Tuning a minibinder against a DUF2240 family protein

The target, a DUF2240 family protein from Methanomicrobiales: MTLRTTIAAPFRHTRKSGMKKNELVYYYALDRKWMSTDQANQLLRRAEEDGLLKQESGIFSPAFDTAAVTIPVGFKPTSAIFERNDPMQELIGRIARARKVEETEIVAEMNKVIREGFDTHLLPPAALVVLAKKYHVSCDDLRDPLRQALRKA

The starting binder, 87 residues long: SLTPEERKKLEAELEVITQKVMAVAAEVLIESDPKKIEAYAKILAERMKEYIDFVKENFPPEDAKIPLKKLEKAAKIIADALAASNQ

Here is the predicted structure of the unmutated complex.
Amino acid sequence: MTLRTTIAAPFRHTRKSGMKKNELVYYYALDRKWMSTDQANQLLRRAEEDGLLKQESGIFSPAFDTAAVTIPVGFKPTSAIFERNDPMQELIGRIARARKVEETEIVAEMNKVIREGFDTHLLPPAALVVLAKKYHVSCDDLRDPLRQALRKA
Amino acid sequence: SLTPEERKKLEAELEVITQKVMAVAAEVLIESDPKKIEAYAKILAERMKEYIDFVKENFPPEDAKIPLKKLEKAAKIIADALAASNQ
Repeated sequence: MTLRTTIAAPFRHTRKSGMKKNELVYYYALDRKWMSTDQANQLLRRAEEDGLLKQESGIFSPAFDTAAVTIPVGFKPTSAIFERNDPMQELIGRIARARKVEETEIVAEMNKVIREGFDTHLLPPAALVVLAKKYHVSCDDLRDPLRQALRKA
Repeated sequence: SLTPEERKKLEAELEVITQKVMAVAAEVLIESDPKKIEAYAKILAERMKEYIDFVKENFPPEDAKIPLKKLEKAAKIIADALAASNQ
């Protein structure tokens, strides 16, 4: 969701259905200053790989309906959009939106659950699921990625 | 009574058992299929029993209070999360 919003923003702002690579990099790195030029190029590459952008004759265009995307006033992407589909970061974002608080507050609450969960033996993905259940936030579609993250911890 | 060396060895063994308990607890929490949740919950109960038995068999009653209370707190966290679930 945050990635879709980041991709939609330049097309919504400029009201263009297609943009050249240089125009998108300028928007992200120089106009909005959300990221470096290297990060902007990485973002475009990942968006194309994920099927969110398509390229024809050097022109990028969205592969989804950008008008249907909600772009909050003052929207700024976090550095999490450059991480490779981190299921924990996605779930933190969902919980933060449901609670209408900053992501840092959810991280702090997650750390409290970990401390209370058997002297830190409750692994972070499981602690985050505890919070999702408490606040009635769906994580069913993240089950397999979260299970994989458990095995890395 | 336990020597410092015996205590350290027992605490290391308890650590291994704790990791086993919490690995299963994580599966219970993440799973959404009611049949799989029920199966994992049975395994979790068996691992918690193993923890309780180990503590009661190896630690003096005075020393057993803390590890048993830690398990109780963890069990409450898991139970509350499952009760809140919409699965």

The target site combines a loop bearing Phe118, Asp119 and His121 with a helical surface where nonpolar Val130, Leu146 and Leu150 lie among Lys133, Arg143 and Arg147. The binder meets it mainly through helices 1 and 3. All structures and binding changes here are computed from modelled interfaces, not measured. Each mutant is made from, and compared with, the best design so far, called the reference.

What happens on changing binder alanine 26 to proline, in helix 1?

Prediction: The substitution is predicted to be tolerated, with no clear gain, so the reference stays. Ala26 rests against target Leu150, and proline also reaches target Ala126. The added contact may offset the strain proline usually brings to a helix.

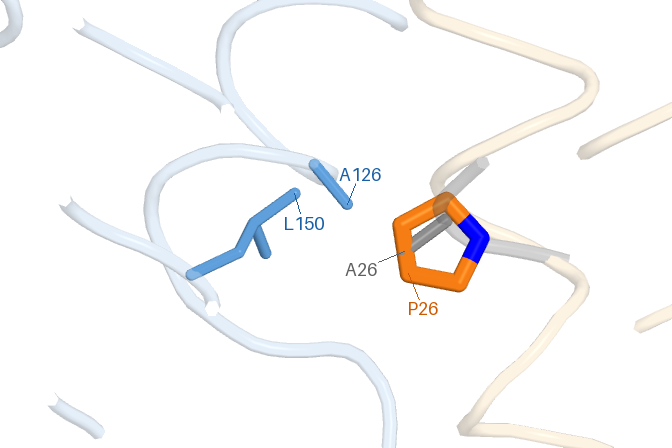
Alanine 26 to proline beside target Ala126 and Leu150, with the old side chain gray, the new one orange and target residues blue. The close-ups each come from a single predicted structure, whose polar contacts are dashed; some don't hold up in repeat predictions, and the text doesn't count them.

How does the binder fare with glutamine 19 to serine in helix 1 and isoleucine 77 to valine in helix 3?

Prediction: This pair is expected to reduce affinity and is dropped. Serine loses a marginal contact with target His121. Valine, a carbon shorter than isoleucine, keeps target Val130 but no longer reaches Glu116. Either loss could be responsible.

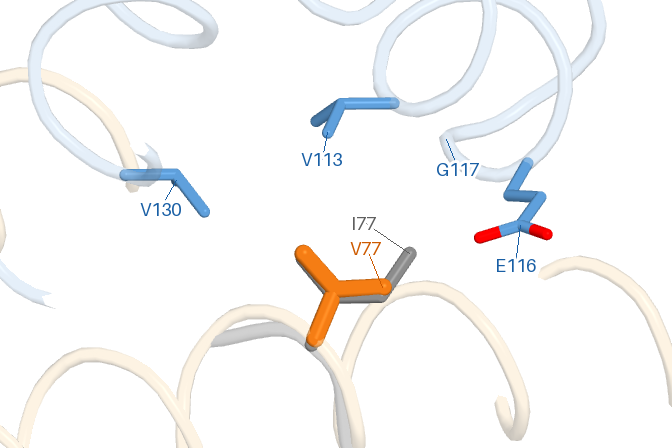
Isoleucine 77 to valine, with target Val113, Glu116, Gly117 and Val130.

What follows from lysine 70 to arginine, in binder helix 3?

Prediction: The predicted effect is negative, and lysine stays. Both side chains lie against target Phe118 and Asp119 and form a salt bridge with the aspartate. The contacts do not explain the difference, but positive charge alone seems insufficient.

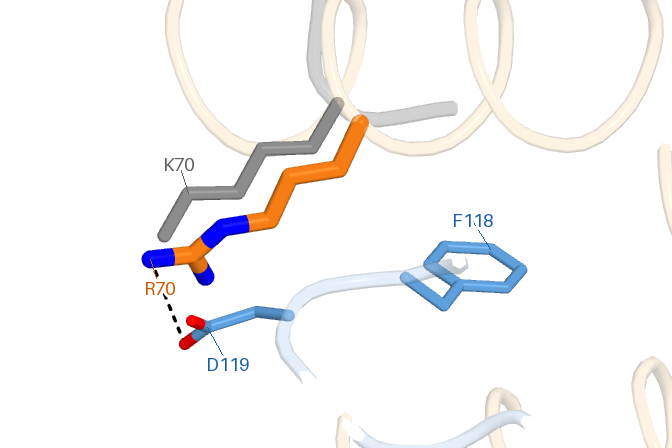
Lysine 70 to arginine, beside target Phe118 and Asp119.

What about methionine 22 to valine in helix 1, with alanine 84 to tyrosine in helix 3?

Prediction: The mutant is inferior by the score and is set aside. In the reference, Met22 nestles among target Phe118, His121 and Leu122, while Ala84 makes a backbone hydrogen bond with target His136. The mutant cannot be placed reliably. Short, branched valine may fail to fill methionine's space, though tyrosine could also contribute.

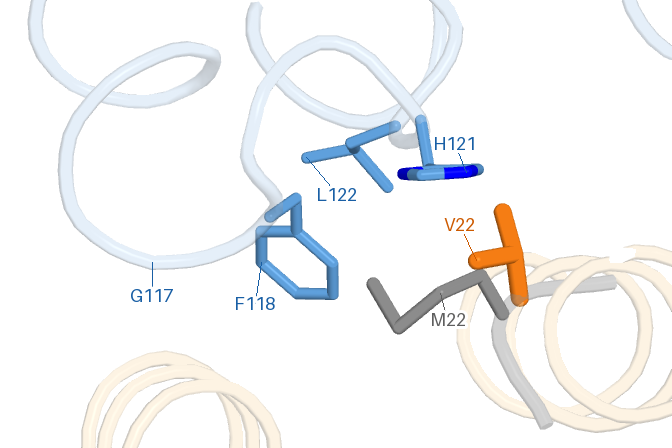
Methionine 22 to valine, with target Gly117, Phe118, His121 and Leu122.

How does glutamate 15 to glutamine, in helix 1, affect the binder?

Prediction: It is expected to reduce affinity, so glutamate is retained. Glutamine still touches target His121 but loses the hydrogen bond to it. Since the two side chains are similar in size, the carboxylate is probably the better partner for this histidine.

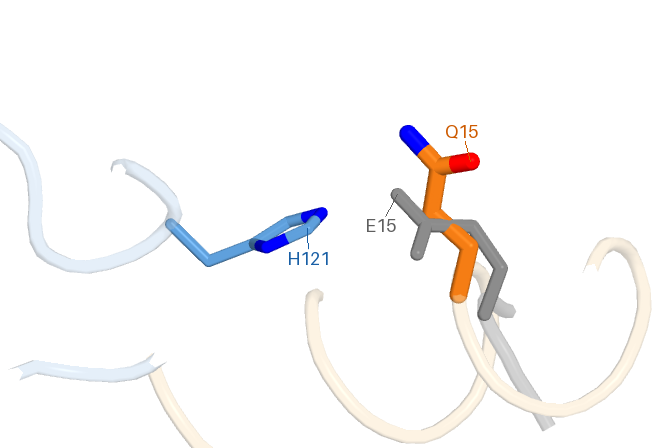
Glutamate 15 to glutamine, next to target His121.

What comes of glutamate 31 to phenylalanine, in the loop after helix 1, with glutamine 87 to methionine at the binder's end?

Prediction: Together they are predicted to be damaging, and neither is kept. Glu31 forms a salt bridge with target Arg147, which phenylalanine cannot do, whereas Gln87 has no lasting target contact. The missing charge is a plausible cause, but the mutant's placement is uncertain.

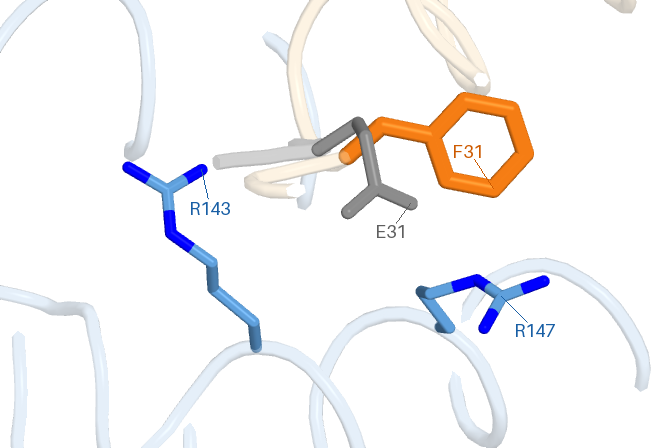
Glutamate 31 to phenylalanine, with target Arg143 and Arg147.

What if helix 3 carries both leucine 71 to tyrosine and alanine 84 to tyrosine?

Prediction: The predicted effect is negative, leaving the reference unchanged. Tyr71 meets target Phe118, as leucine does. Tyr84 lies against target Lys133 and Lys134, but the backbone hydrogen bond with target His136 is gone. The bulky rings may shift how the helix sits, though their effects cannot be separated.

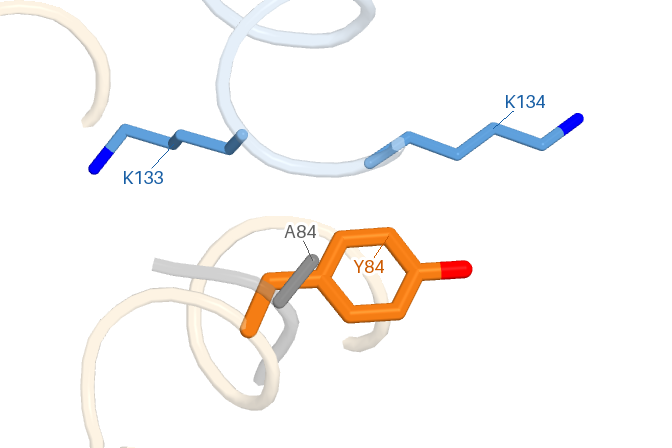
Alanine 84 to tyrosine near target Lys133 and Lys134, with the old binder overlaid on the new pose.

How do threonine 18 to valine and valine 28 to leucine, both in helix 1, perform?

Prediction: They are expected to enhance affinity, and this mutant becomes the reference. Val18 keeps threonine's contacts with target Phe118 and His121, replacing a hydroxyl with a methyl that may suit those rings better. Neither residue at position 28 engages the target steadily. Elsewhere, binder Ala84 gains contact with target Lys133, and binder Ser32 loses its hydrogen bond to target Arg143. Neither substitution can be credited alone.

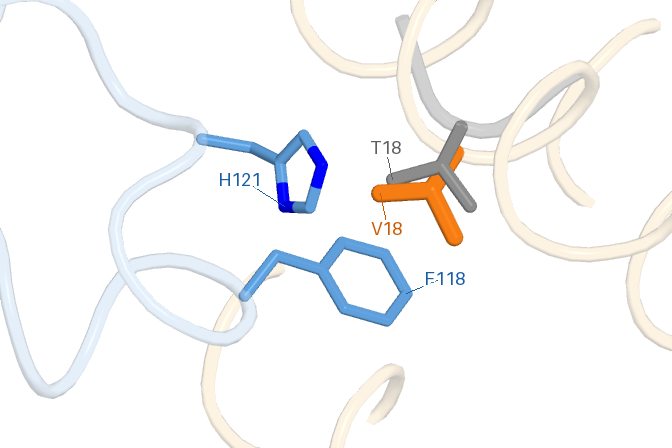
Threonine 18 to valine, beside target Phe118 and His121.

What is the effect of serine 32 to glutamate, in the loop after helix 1, with lysine 70 to asparagine?

Prediction: The pair is predicted to be severely damaging and is discarded. Where serine simply touches target Arg143, glutamate forms a salt bridge, but it also approaches the negative target Asp140. Asn70 keeps target Phe118 and loses the salt bridge to Asp119. Repulsion and that loss may together outweigh the new pairing.

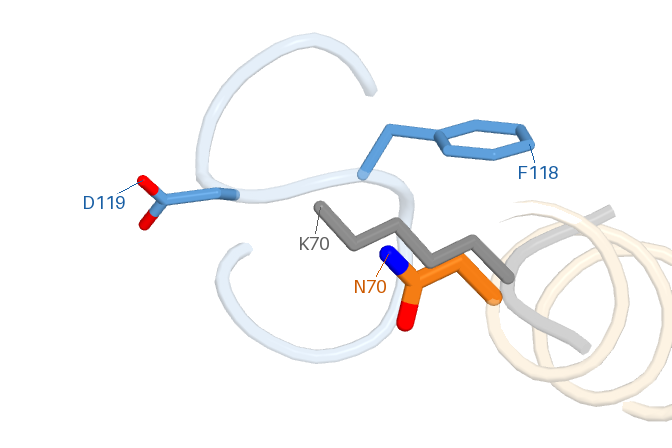
Lysine 70 to asparagine, with target Phe118 and Asp119.

What happens with leucine 29 to histidine and isoleucine 30 to aspartate, at the end of helix 1?

Prediction: These are expected to reduce affinity sharply, and the reference stands. Leu29 covers target Val130, while Ile30 fits among target Val129, Arg143, Leu146, Arg147 and Leu150. No dependable arrangement emerges for the mutant. Burying polar or charged groups against this much hydrocarbon is probably costly, even with arginines nearby.

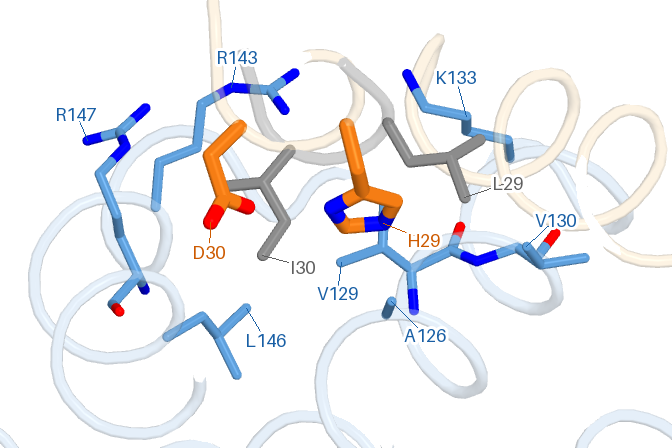
Leucine 29 to histidine and isoleucine 30 to aspartate, overlaid on the earlier pose near target Val129, Val130, Arg143, Leu146 and Arg147.

What about glutamine 19 to valine with alanine 26 to glycine, both in helix 1?

Prediction: The predicted effect is positive, and both enter the reference. Val19, like glutamine, only grazes target His121. Gly26 trades alanine's packing against target Leu150 for light contact with it and Ala126. Binder Ser32 now hydrogen bonds to target Arg143 instead of resting on it, and binder Ile30 loses target Val129. The helix may settle differently, but the contacts offer no clear explanation.

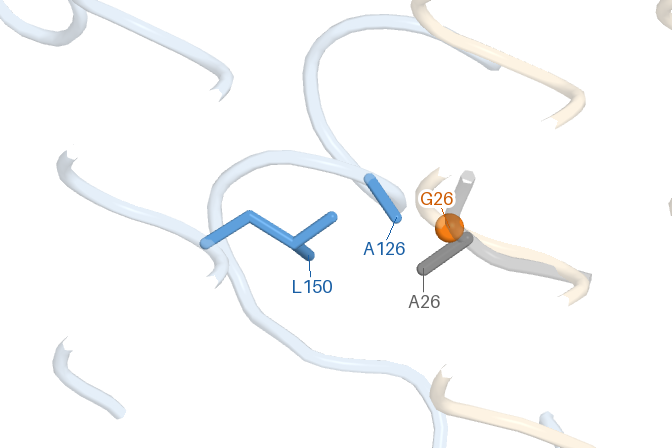
Alanine 26 to glycine, beside target Ala126 and Leu150.

How does the binder respond to valine 16 to proline, in helix 1?

Prediction: This mutant is superior by the score and becomes the reference. Neither residue makes steady contact with the target, although binder Ser32 regains its packing against target Arg143. Any benefit is presumably indirect, perhaps through proline's effect on the shape of the helix.

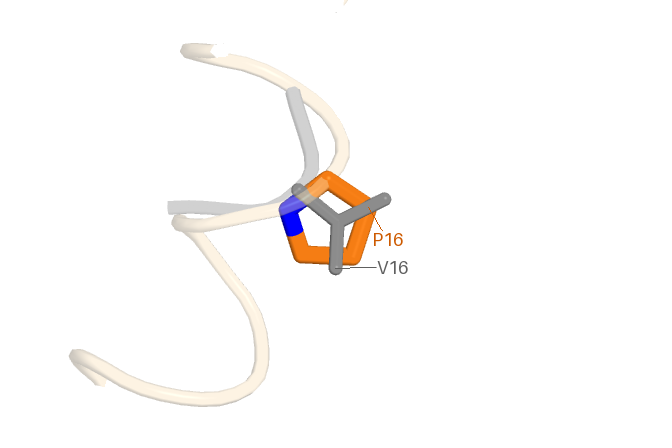
Valine 16 to proline, with no target residue near enough to draw.

What results from glutamate 27 to lysine in helix 1 and tyrosine 40 to leucine in helix 2?

Prediction: The predicted effect is strongly negative, so neither is adopted. In the reference, Glu27 lies against target Leu150 and forms a salt bridge with Arg151. Lysine loses that bridge and only brushes Leu150, while Leu40 gives up tyrosine's faint contact with Arg151. Reversing the charge beside a basic surface is a likely cause, though it is not tested alone.

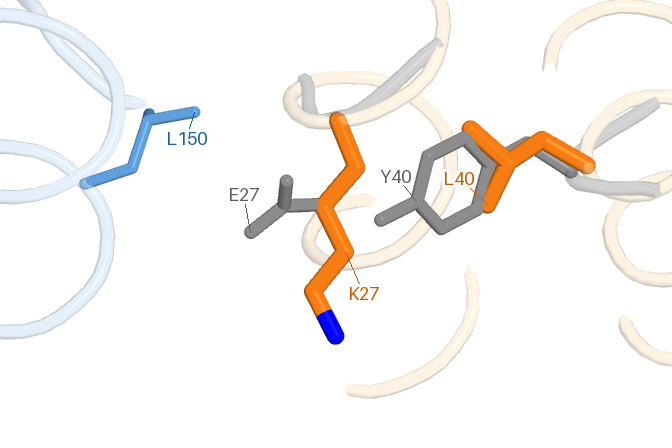
Glutamate 27 to lysine and tyrosine 40 to leucine, with target Leu150 and the old binder overlaid on the new pose.

How does tyrosine 40 to asparagine fare alongside alanine 84 to glycine?

Prediction: The mutant is far inferior by the score and is dropped. Asn40 loses a light touch on target Arg151. Ala84 skims target Lys133, Lys134 and His136, of which glycine keeps only His136. Such small losses hardly explain the result; glycine may loosen helix 3, or removing the ring may disturb the binder's own packing.

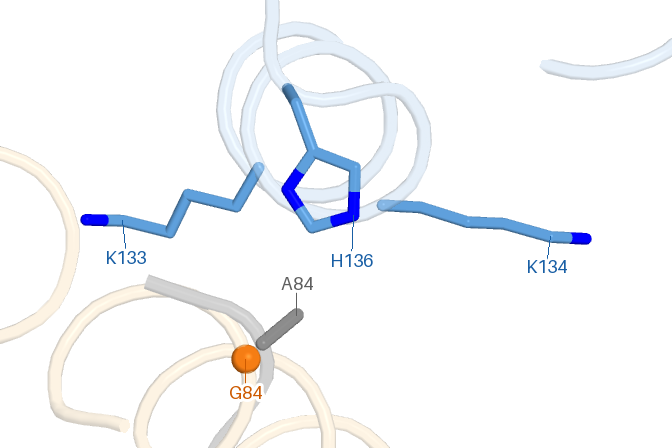
Alanine 84 to glycine, with target Lys133, Lys134 and His136.

What if the binder takes leucine 29 to phenylalanine and serine 32 to isoleucine?

Prediction: The combination is expected to reduce affinity greatly and is not kept. Leu29 touches target Val130 and makes a backbone hydrogen bond with Lys133, while Ser32 hydrogen bonds to target Arg143. Both replacements are larger, and isoleucine has no hydroxyl. Crowding or a lost hydrogen bond is plausible, but the modelled complex is too uncertain to tell.

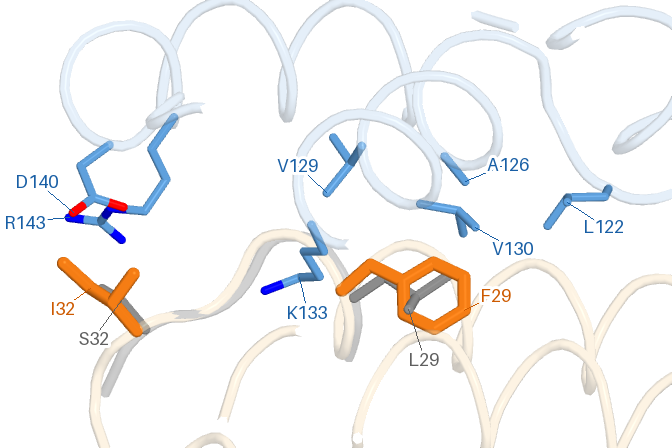
Leucine 29 to phenylalanine and serine 32 to isoleucine, with target residues including Val130, Lys133, Asp140 and Arg143.

What does tyrosine 51 to leucine do in helix 2?

Prediction: It is predicted to be advantageous and joins the reference. Tyrosine presses against target Phe118, which leucine scarcely reaches. Binder Ala74 shifts its contact from target Phe118 to Gly117, and binder Ala81 gains target Lys133. The smaller side chain may let helix 3 seat more comfortably.

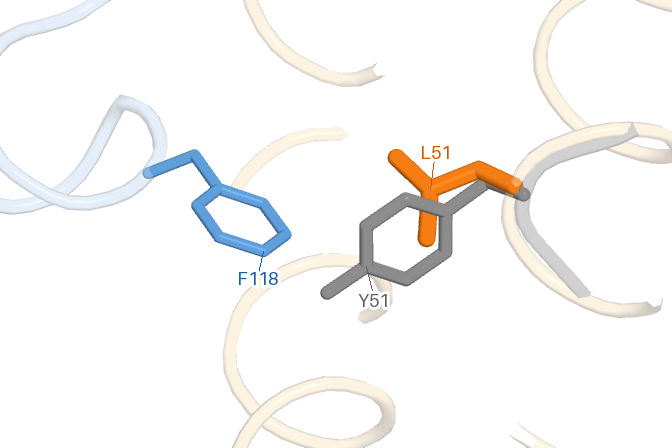
Tyrosine 51 to leucine, beside target Phe118.

What follows from lysine 73 to methionine and alanine 84 to proline, both in helix 3?

Prediction: The pair is predicted to be damaging, and the reference holds. Met73 makes fuller contact with target Glu116 than lysine does, but Pro84 loses alanine's light contacts. Target Lys133 also loses its packing with binder Ala81 and its hydrogen bond with binder Ser85. Proline may distort this end of the helix, although methionine's share is unknown.

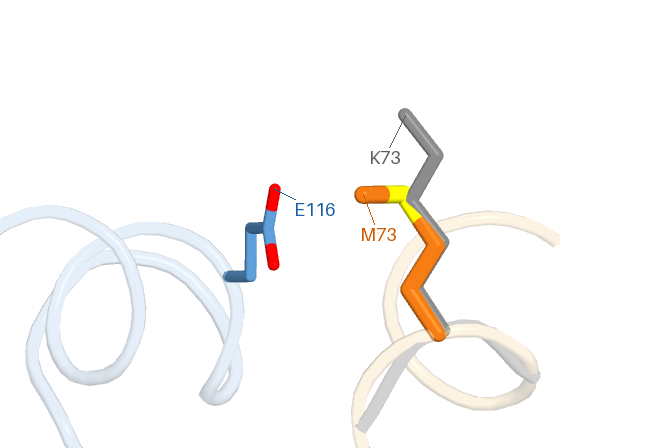
Lysine 73 to methionine, next to target Glu116.

The best design overall carries valine 16 to proline, threonine 18 to valine, glutamine 19 to valine, alanine 26 to glycine, valine 28 to leucine and tyrosine 51 to leucine. It is far superior to the start by the score, and its interface is predicted with confidence.

Its sequence: SLTPEERKKLEAELEPIVVKVMAVAGELLIESDPKKIEAYAKILAERMKELIDFVKENFPPEDAKIPLKKLEKAAKIIADALAASNQ

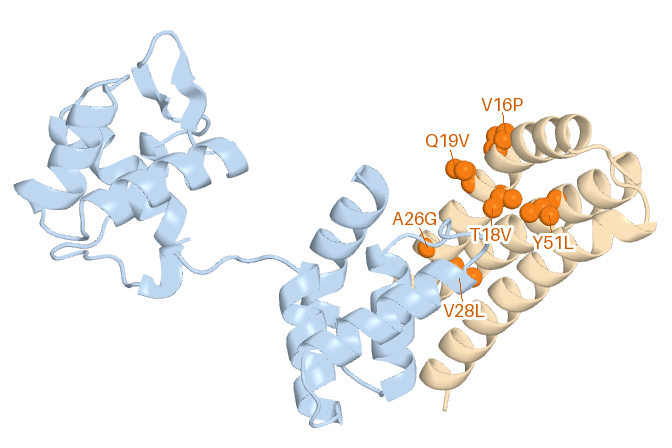
The whole final complex, with the target pale blue, the binder pale orange and side chains that differ from the start as orange spheres.

Around target Phe118 and His121, the predictions favor nonpolar binder residues Val18, Met22 and Leu71, with leucine over tyrosine at 51. Binder Glu15 supplies a hydrogen bond to target His121, and binder Lys70 a salt bridge to target Asp119. Even glutamine at 15 or arginine at 70 is expected to reduce affinity.

On the target's helices, they favor aliphatic binder residues Leu29, Ile30, Ile77 and Ala81, acidic residues at 27 and 31 facing target Arg151 and Arg147, and small serines at 32 and 85 beside target Arg143 and Lys133. Binder Pro16 is favored without direct contact. On the less certain evidence of paired substitutions, the predictions argue against shortening binder residues 22 or 77, making 29 and 30 polar, enlarging 29 and 32, removing the acids at 27 or 31, and replacing Tyr40 or Ala84.